# Tuning a minibinder against ribosomal protein eS4

The target is the S4 RNA-binding domain of small ribosomal subunit protein eS4 from Methanosarcina mazei.

Target sequence: LPLGLIIRDVLKLVDNNREGKRILSEGKVLVDGISRKDLRFPVGLFDVITLPLVNEAYRMLQDEKGRLVLYKLN

Starting minibinder: QNFNKGGNSAAAQEFRKAGSPKAALRMARKYKKMGYSKRLRRLILRVYENFVKEKTSDPKKIRKYVRRAERILLNA

Backbone model:
């Protein structure tokens, strides 16, 4: 699942891809603890997305129908 | 994690670095200018509110500074 889609449409942290590119370039989004700066970075099953600015984290999991879903950690 | 929600966040660290609720308002203005979505700015406001409550128990001061930060982060 593209990281840009996650931050814009799933987590609603930005309103468009321009804002998404900016927050990624600022290191505001980690995938498995590593800052990823590409909107097209593939986020897969079991990956953890972390927002250090506000100390929130989410794990990519599957629901009972096999669809990818983010679950908030903590 | 009752009173420490967001306590290790980068926003909380910047607010503490500023030292006081009044001084930390400049960081709230900086976050507003960074173009974050309303959802992310609302999360930052919650972090600021927790920081204010760490610095004072005076409900009038808490309301004053939280209202100022809310106007900065969520209005406009």
């Amino acid at each position: 699942l593209p990281l840009g889609l996650i931050i814009r449409d799933v987590l609603k942290l930005v309103d468009n891809n321009r804002e998404g590119k900016r927050i990624l370039s600022e290191g505001k989004v980690l995938v498995d603890g590593i800052s990823r700066k590409d909107l097209r970075f593939p986020v897969g099953l079991f990956d953890v997305i972390t927002l250090p600015l506000v100390n929130e984290a989410y794990r990519m999991l599957q629901d009972e129908k096999g669809r990818l879903v983010l679950y908030k950690l903590n | 994690q009752n009173f420490n929600k967001g306590g290790n966040s980068a926003a909380a660290q910047e607010f503490r670095k500023a030292g006081s609720p009044k001084a930390a308002l400049r960081m709230a203005r900086k976050y507003k200018k960074m173009g974050y979505s309303k959802r992310l700015r609302r999360l930052i406001l919650r972090v600021y509110e927790n920081f204010v409550k760490e610095k004072t128990s005076d409900p009038k001061k808490i309301r004053k500074y939280v209202r100022r930060a809310e106007r900065i982060l969520l209005n406009a």

Every structure and binding effect described here is a computational prediction rather than a measurement.

## Helix 1 and the start of helix 3

The first design makes Ala11→Gly in the binder's helix 1, where alanine rests against target Leu53 and shares a backbone hydrogen bond with it. The mutation is predicted to be neutral and is not kept. Glycine loses the packing but retains the bond, suggesting that the methyl group adds little.

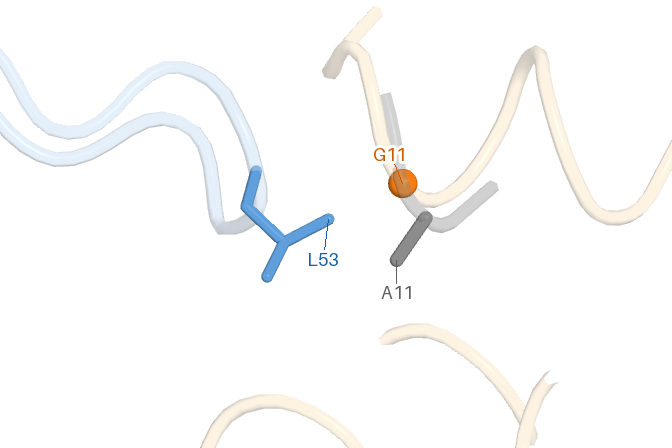
Ala11→Gly beside Leu53, with the old side chain in gray, the new residue in orange and the target in blue. Dashes in these pictures mark polar contacts in a single prediction; only those that persist from model to model count as bonds in the text.

In helix 3, Arg39→Val replaces a side chain that hydrogen-bonds to the backbone of target Leu11 and lies against target Lys12. This design ranks lower. It has no reliably modelled placement, perhaps because valine cannot supply that bond.

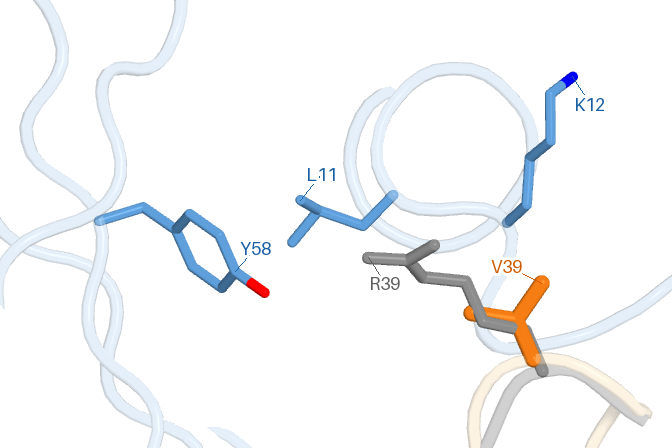
Arg39→Val with target Leu11, Lys12 and Tyr58.

Next door, Leu40→Ala trims a residue that touches target Leu13 and Val54. The change is predicted to be deleterious. The binder's position becomes uncertain, and alanine is probably too small to cover this hydrophobic patch.

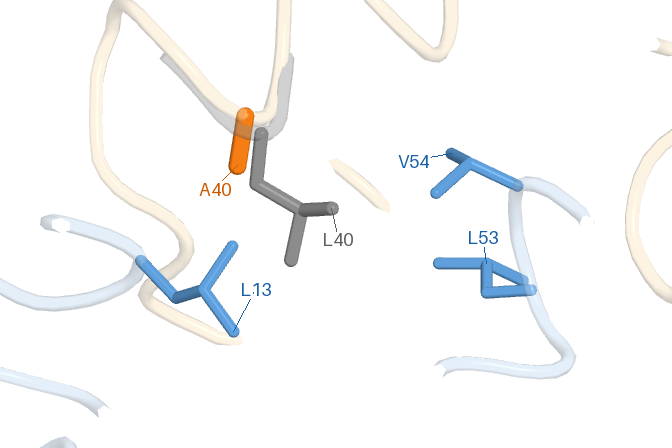
Leu40→Ala with target Leu13, Leu53 and Val54.

Leu40→Ile reshapes the same contact with target Leu13 and Val54. It is predicted to be beneficial and gives the best design so far. Isoleucine keeps only the Leu13 contact, but binder Arg39 gains a salt bridge to target Glu56, and binder Met34 and Tyr36 reach target Ile23 and Leu13, respectively. A few other contacts drop away, so the benefit may come from the whole interface settling differently.

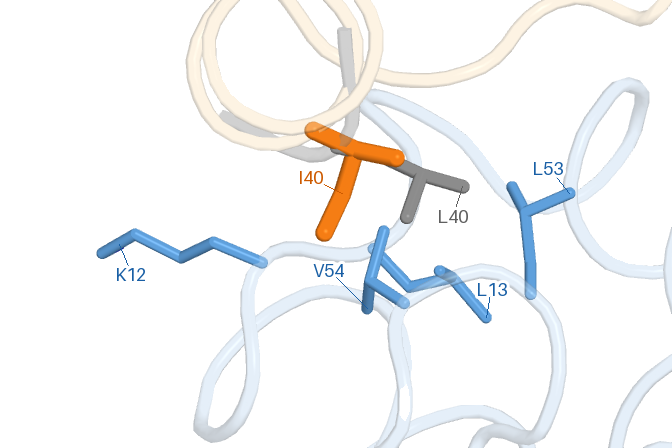
Leu40→Ile with target Lys12, Leu13, Leu53 and Val54.

With Ile40 carried forward, Arg39→Gln swaps out an arginine that now engages both Leu11 and Glu56 on the target. The design ranks far lower, and no dependable complex emerges. Glutamine can donate hydrogen bonds, but likely lacks the reach and charge this site favors.

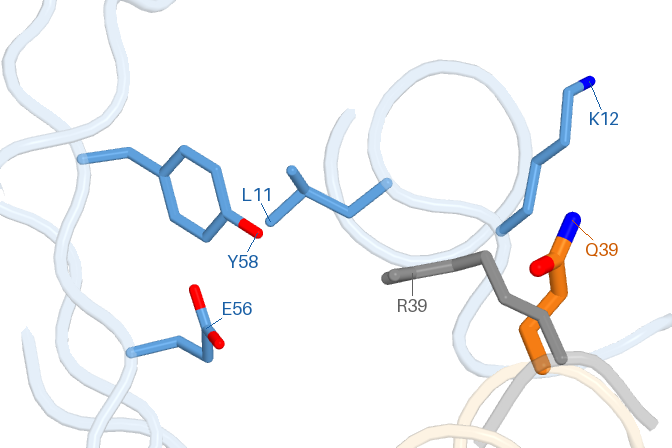
Arg39→Gln with target Leu11, Lys12, Glu56 and Tyr58.

## The N-terminal loop and helix 3

Asn8→Glu alters a binder loop residue that only grazes target Asn55. The result ranks higher, so Glu8 joins Ile40 in the best design so far. Glutamate makes no more contact than asparagine did, but binder Asn2 now meets target Leu30, and binder Phe3 meets target Asn55 and Glu56. The effect may be indirect, through the shape of the loop.

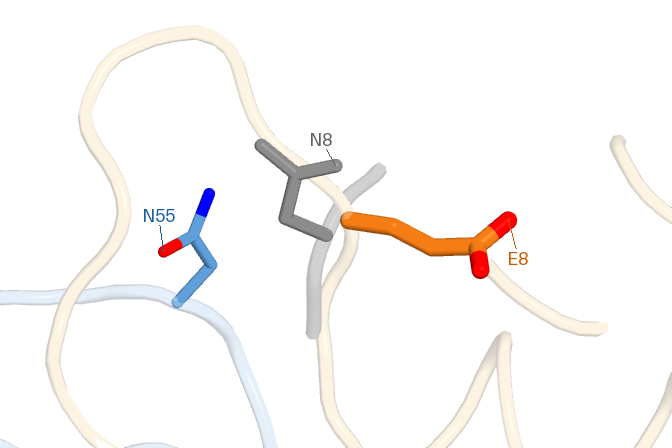
Asn8→Glu beside target Asn55.

Arg39→Met puts a long, uncharged side chain where arginine bonds to target Leu11 and Glu56. This is predicted to be severely damaging. The binding arrangement is left unresolved, suggesting that length cannot substitute for arginine's polar tip.

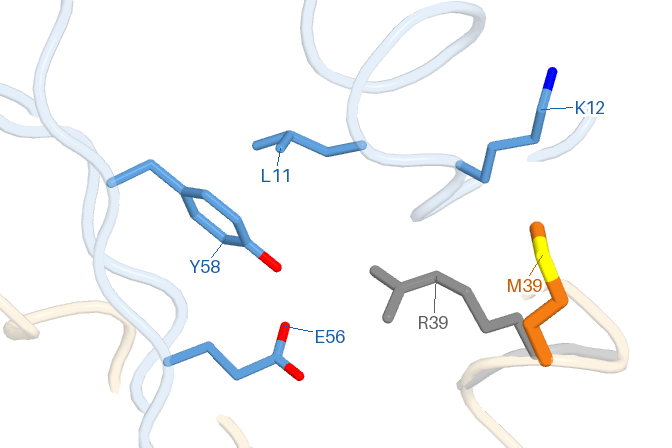
Arg39→Met laid onto the earlier design's pose, with target Leu11, Lys12, Glu56 and Tyr58.

Further along helix 3, Val47→Ile enlarges a residue with no consistent target contact. The mutation is predicted to be strongly advantageous and is kept alongside Glu8 and Ile40. Isoleucine reaches target Val54, so its extra carbon plausibly closes a gap between two hydrophobic surfaces.

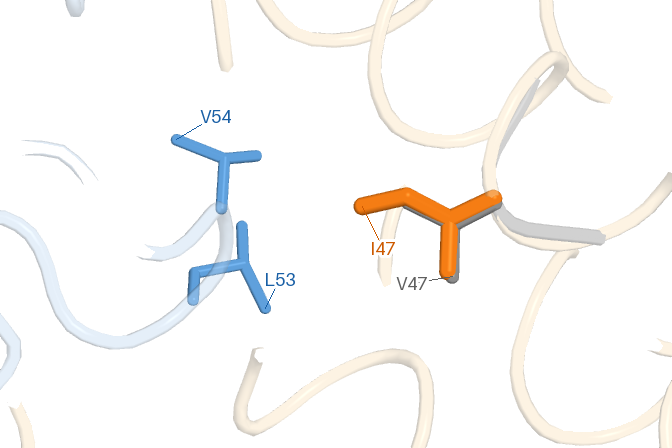
Val47→Ile with target Leu53 and Val54.

## Across the three helices

Ala11→Phe introduces an aromatic ring where the binder nestles against target Leu53, backbone bonded to backbone. It ranks far below the best design so far, with no trustworthy docking. Since glycine is tolerated here, crowding is the likely problem: a ring could hold the backbones apart.

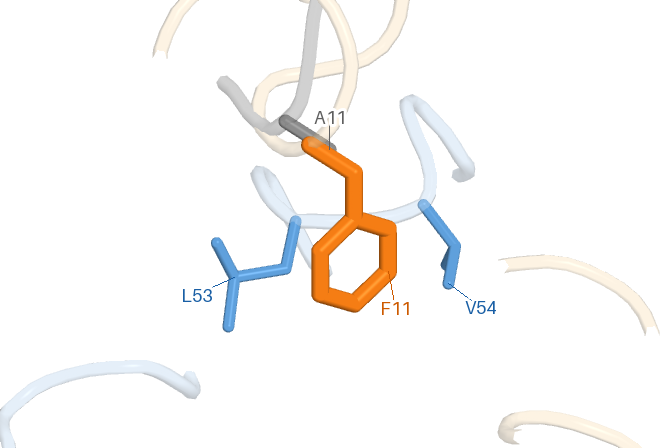
Ala11→Phe with target Leu53 and Val54.

Arg39→His offers a polar ring in place of arginine's links to target Leu11 and Glu56. The predicted effect is deleterious. Histidine merely brushes target Leu11 and Lys12, making neither link, and binder Met34 and Ile40 also lose some packing. It is probably too short and too seldom charged to do arginine's job.

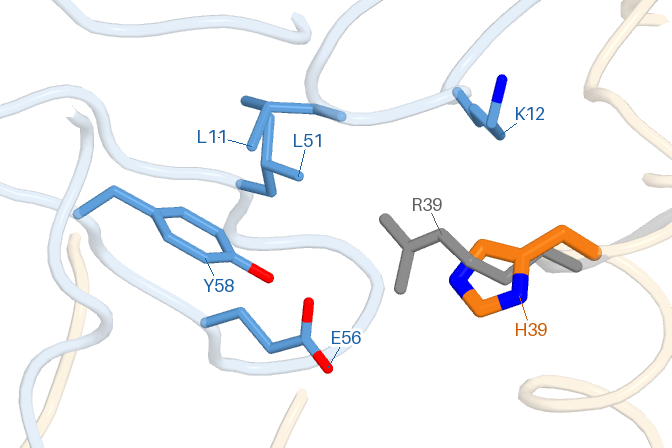
Arg39→His with target Leu11, Lys12, Leu51, Glu56 and Tyr58.

In helix 2, Lys33→Met changes a residue whose backbone hydrogen-bonds to target Arg22. The design ranks lower. That bond survives, so the contacts do not explain the result.

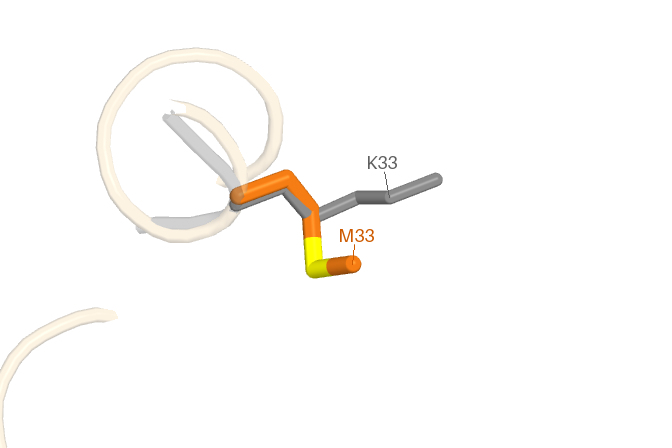
Lys33→Met, with no target residue near enough to draw.

## Around target Pro52 to Asn55

Ser9→Asn enlarges a binder loop residue lying against target Val54 and Asn55. It is predicted to be damaging. Both contacts persist, and binder Ala10 even gains a backbone hydrogen bond to target Leu53. The cause is unclear, but an added bond evidently does not guarantee a higher rank.

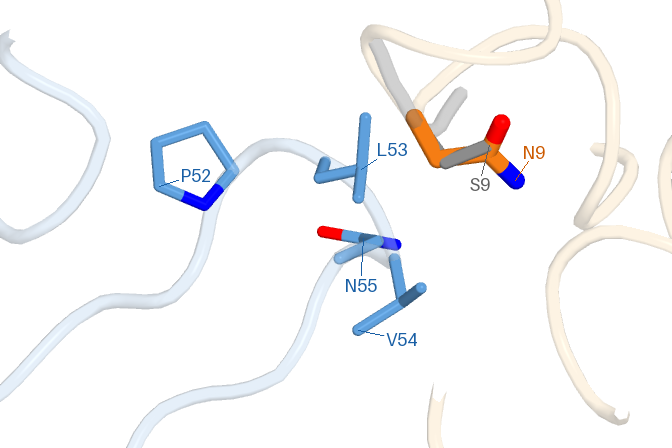
Ser9→Asn with target Pro52, Leu53, Val54 and Asn55.

Ala10→Thr adds a branched side chain where helix 1 shares a backbone hydrogen bond with target Pro52. The ranking is essentially unchanged, and alanine stays. Threonine preserves the bond and adds packing against Pro52, apparently for little gain.

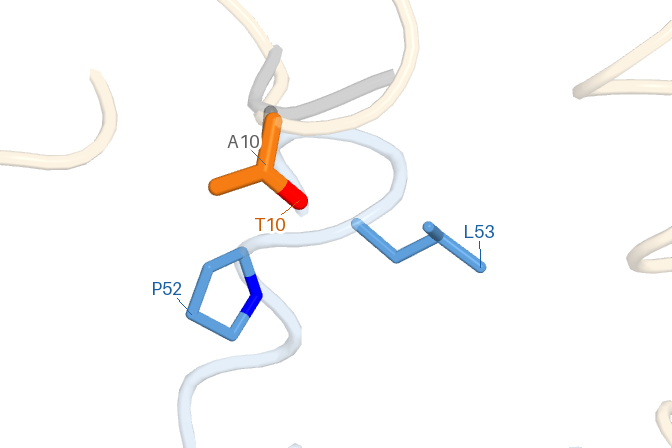
Ala10→Thr with target Pro52 and Leu53.

Ile40→Thr brings a hydroxyl to a position that, in the best design so far, touches both Leu13 and Val54 of the target. This design ranks lower. Threonine hydrogen-bonds to the target backbone at Lys12 and Leu13 and still touches Leu13, but loses Val54, while binder Met34 loses target Glu26 and Lys28. Taken with the alanine result, this suggests that hydrophobic bulk matters more here than extra polar bonds.

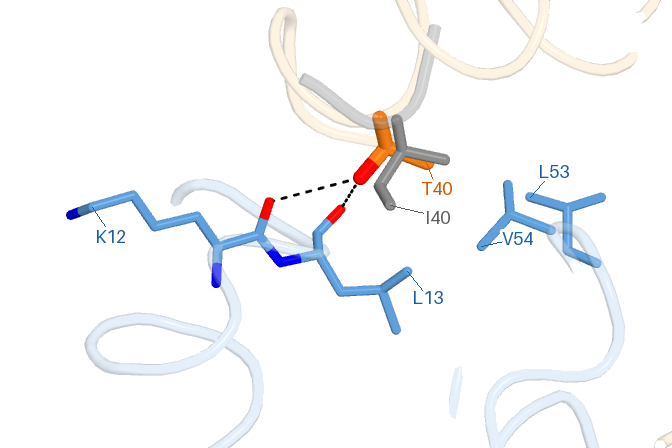
Ile40→Thr with target Lys12, Leu13, Leu53 and Val54.

## The binder's N-terminal end

Phe3→Leu removes a ring that lies across target Thr50, Asn55, Glu56 and Ala57. The mutation is predicted to be neutral and is not adopted. Leucine finds no lasting contact, which suggests that the ring contributes less than its footprint implies.

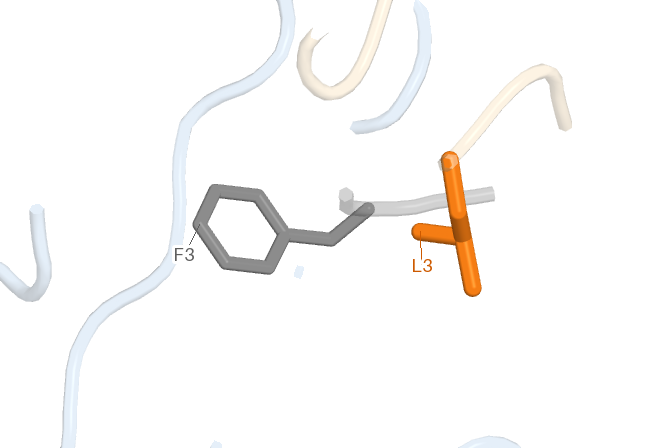
Phe3→Leu with the old binder laid onto the new pose and no target residue near enough to draw.

Ala10→Gly strips the methyl from the residue whose backbone bonds to target Pro52. It is predicted to be tolerated without being an improvement, so alanine remains. Glycine keeps that bond and adds another to the backbone of target Leu53. This position seems to work mainly through its backbone.

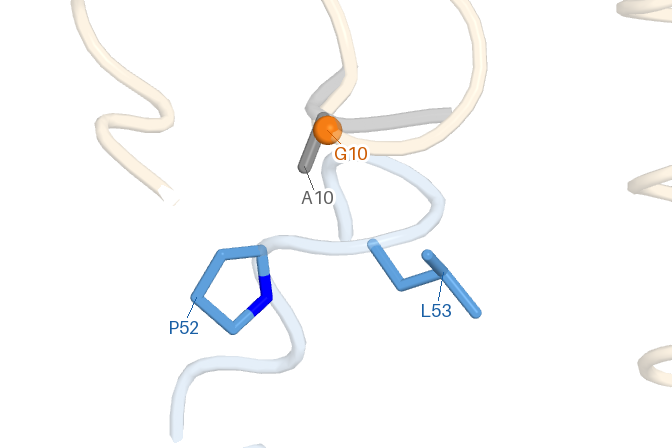
Ala10→Gly with target Pro52 and Leu53.

Phe3→Ile puts a branched side chain in place of the ring on target Thr50 and Asn55 through Ala57. The design ranks about level, and phenylalanine is retained. Isoleucine only skims target Leu30 and Pro52, again suggesting that the ring's contacts are dispensable.

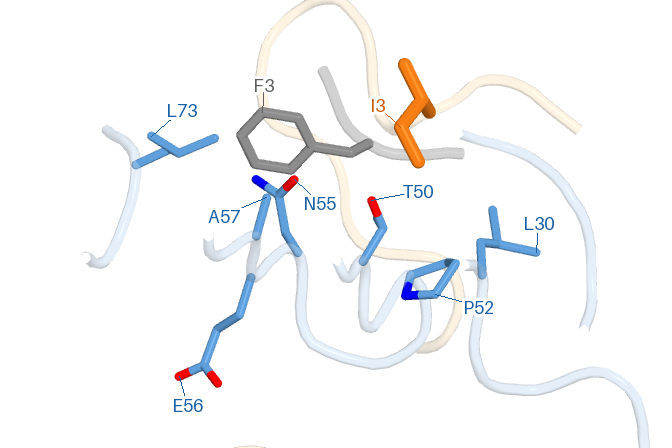
Phe3→Ile with target residues including Leu30, Thr50, Pro52, Asn55, Glu56 and Ala57.

## The whole interface

The best design overall combines Asn8→Glu, Leu40→Ile and Val47→Ile. It ranks far above the start, and its interface is predicted with confidence.

Final sequence: QNFNKGGESAAAQEFRKAGSPKAALRMARKYKKMGYSKRIRRLILRIYENFVKEKTSDPKKIRKYVRRAERILLNA

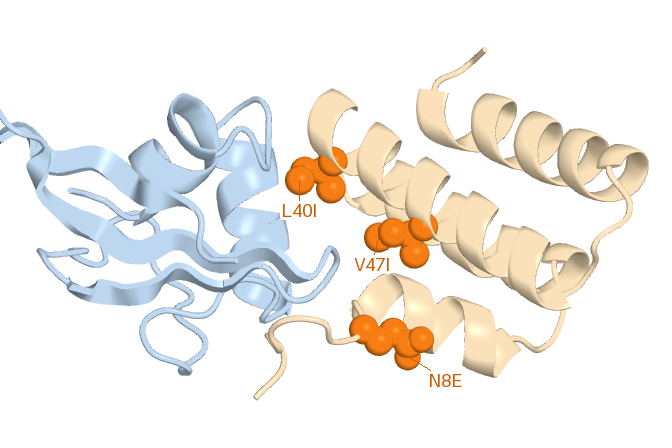
The final complex, with the target in pale blue, the binder in pale orange and the side chains that differ from the start as orange spheres.

The predictions favor a binder that covers target Leu13, Leu53 and Val54 with well-fitted hydrophobic side chains. Isoleucine is the best residue tried at binder positions 40 and 47, whereas smaller or more polar residues at 40 rank lower. Binder Tyr31, Tyr36, Leu43 and Ile44 complete this modelled surface, though their roles are untested.

Beside that patch, the predictions favor arginine at binder position 39, where it reaches both the backbone of target Leu11 and the charge of target Glu56. Valine, glutamine, methionine and histidine all fall short. Binder Glu8, Ser9 and Lys33 are also preferred to their tested alternatives, for less evident reasons.

Binder positions 10 and 11 bond through their backbones to target Pro52 and Leu53, so small side chains suffice, and position 3 can do without its ring. What the predictions most clearly discourage is adding bulk at binder position 11, giving up hydrophobic packing at 40, or replacing Arg39.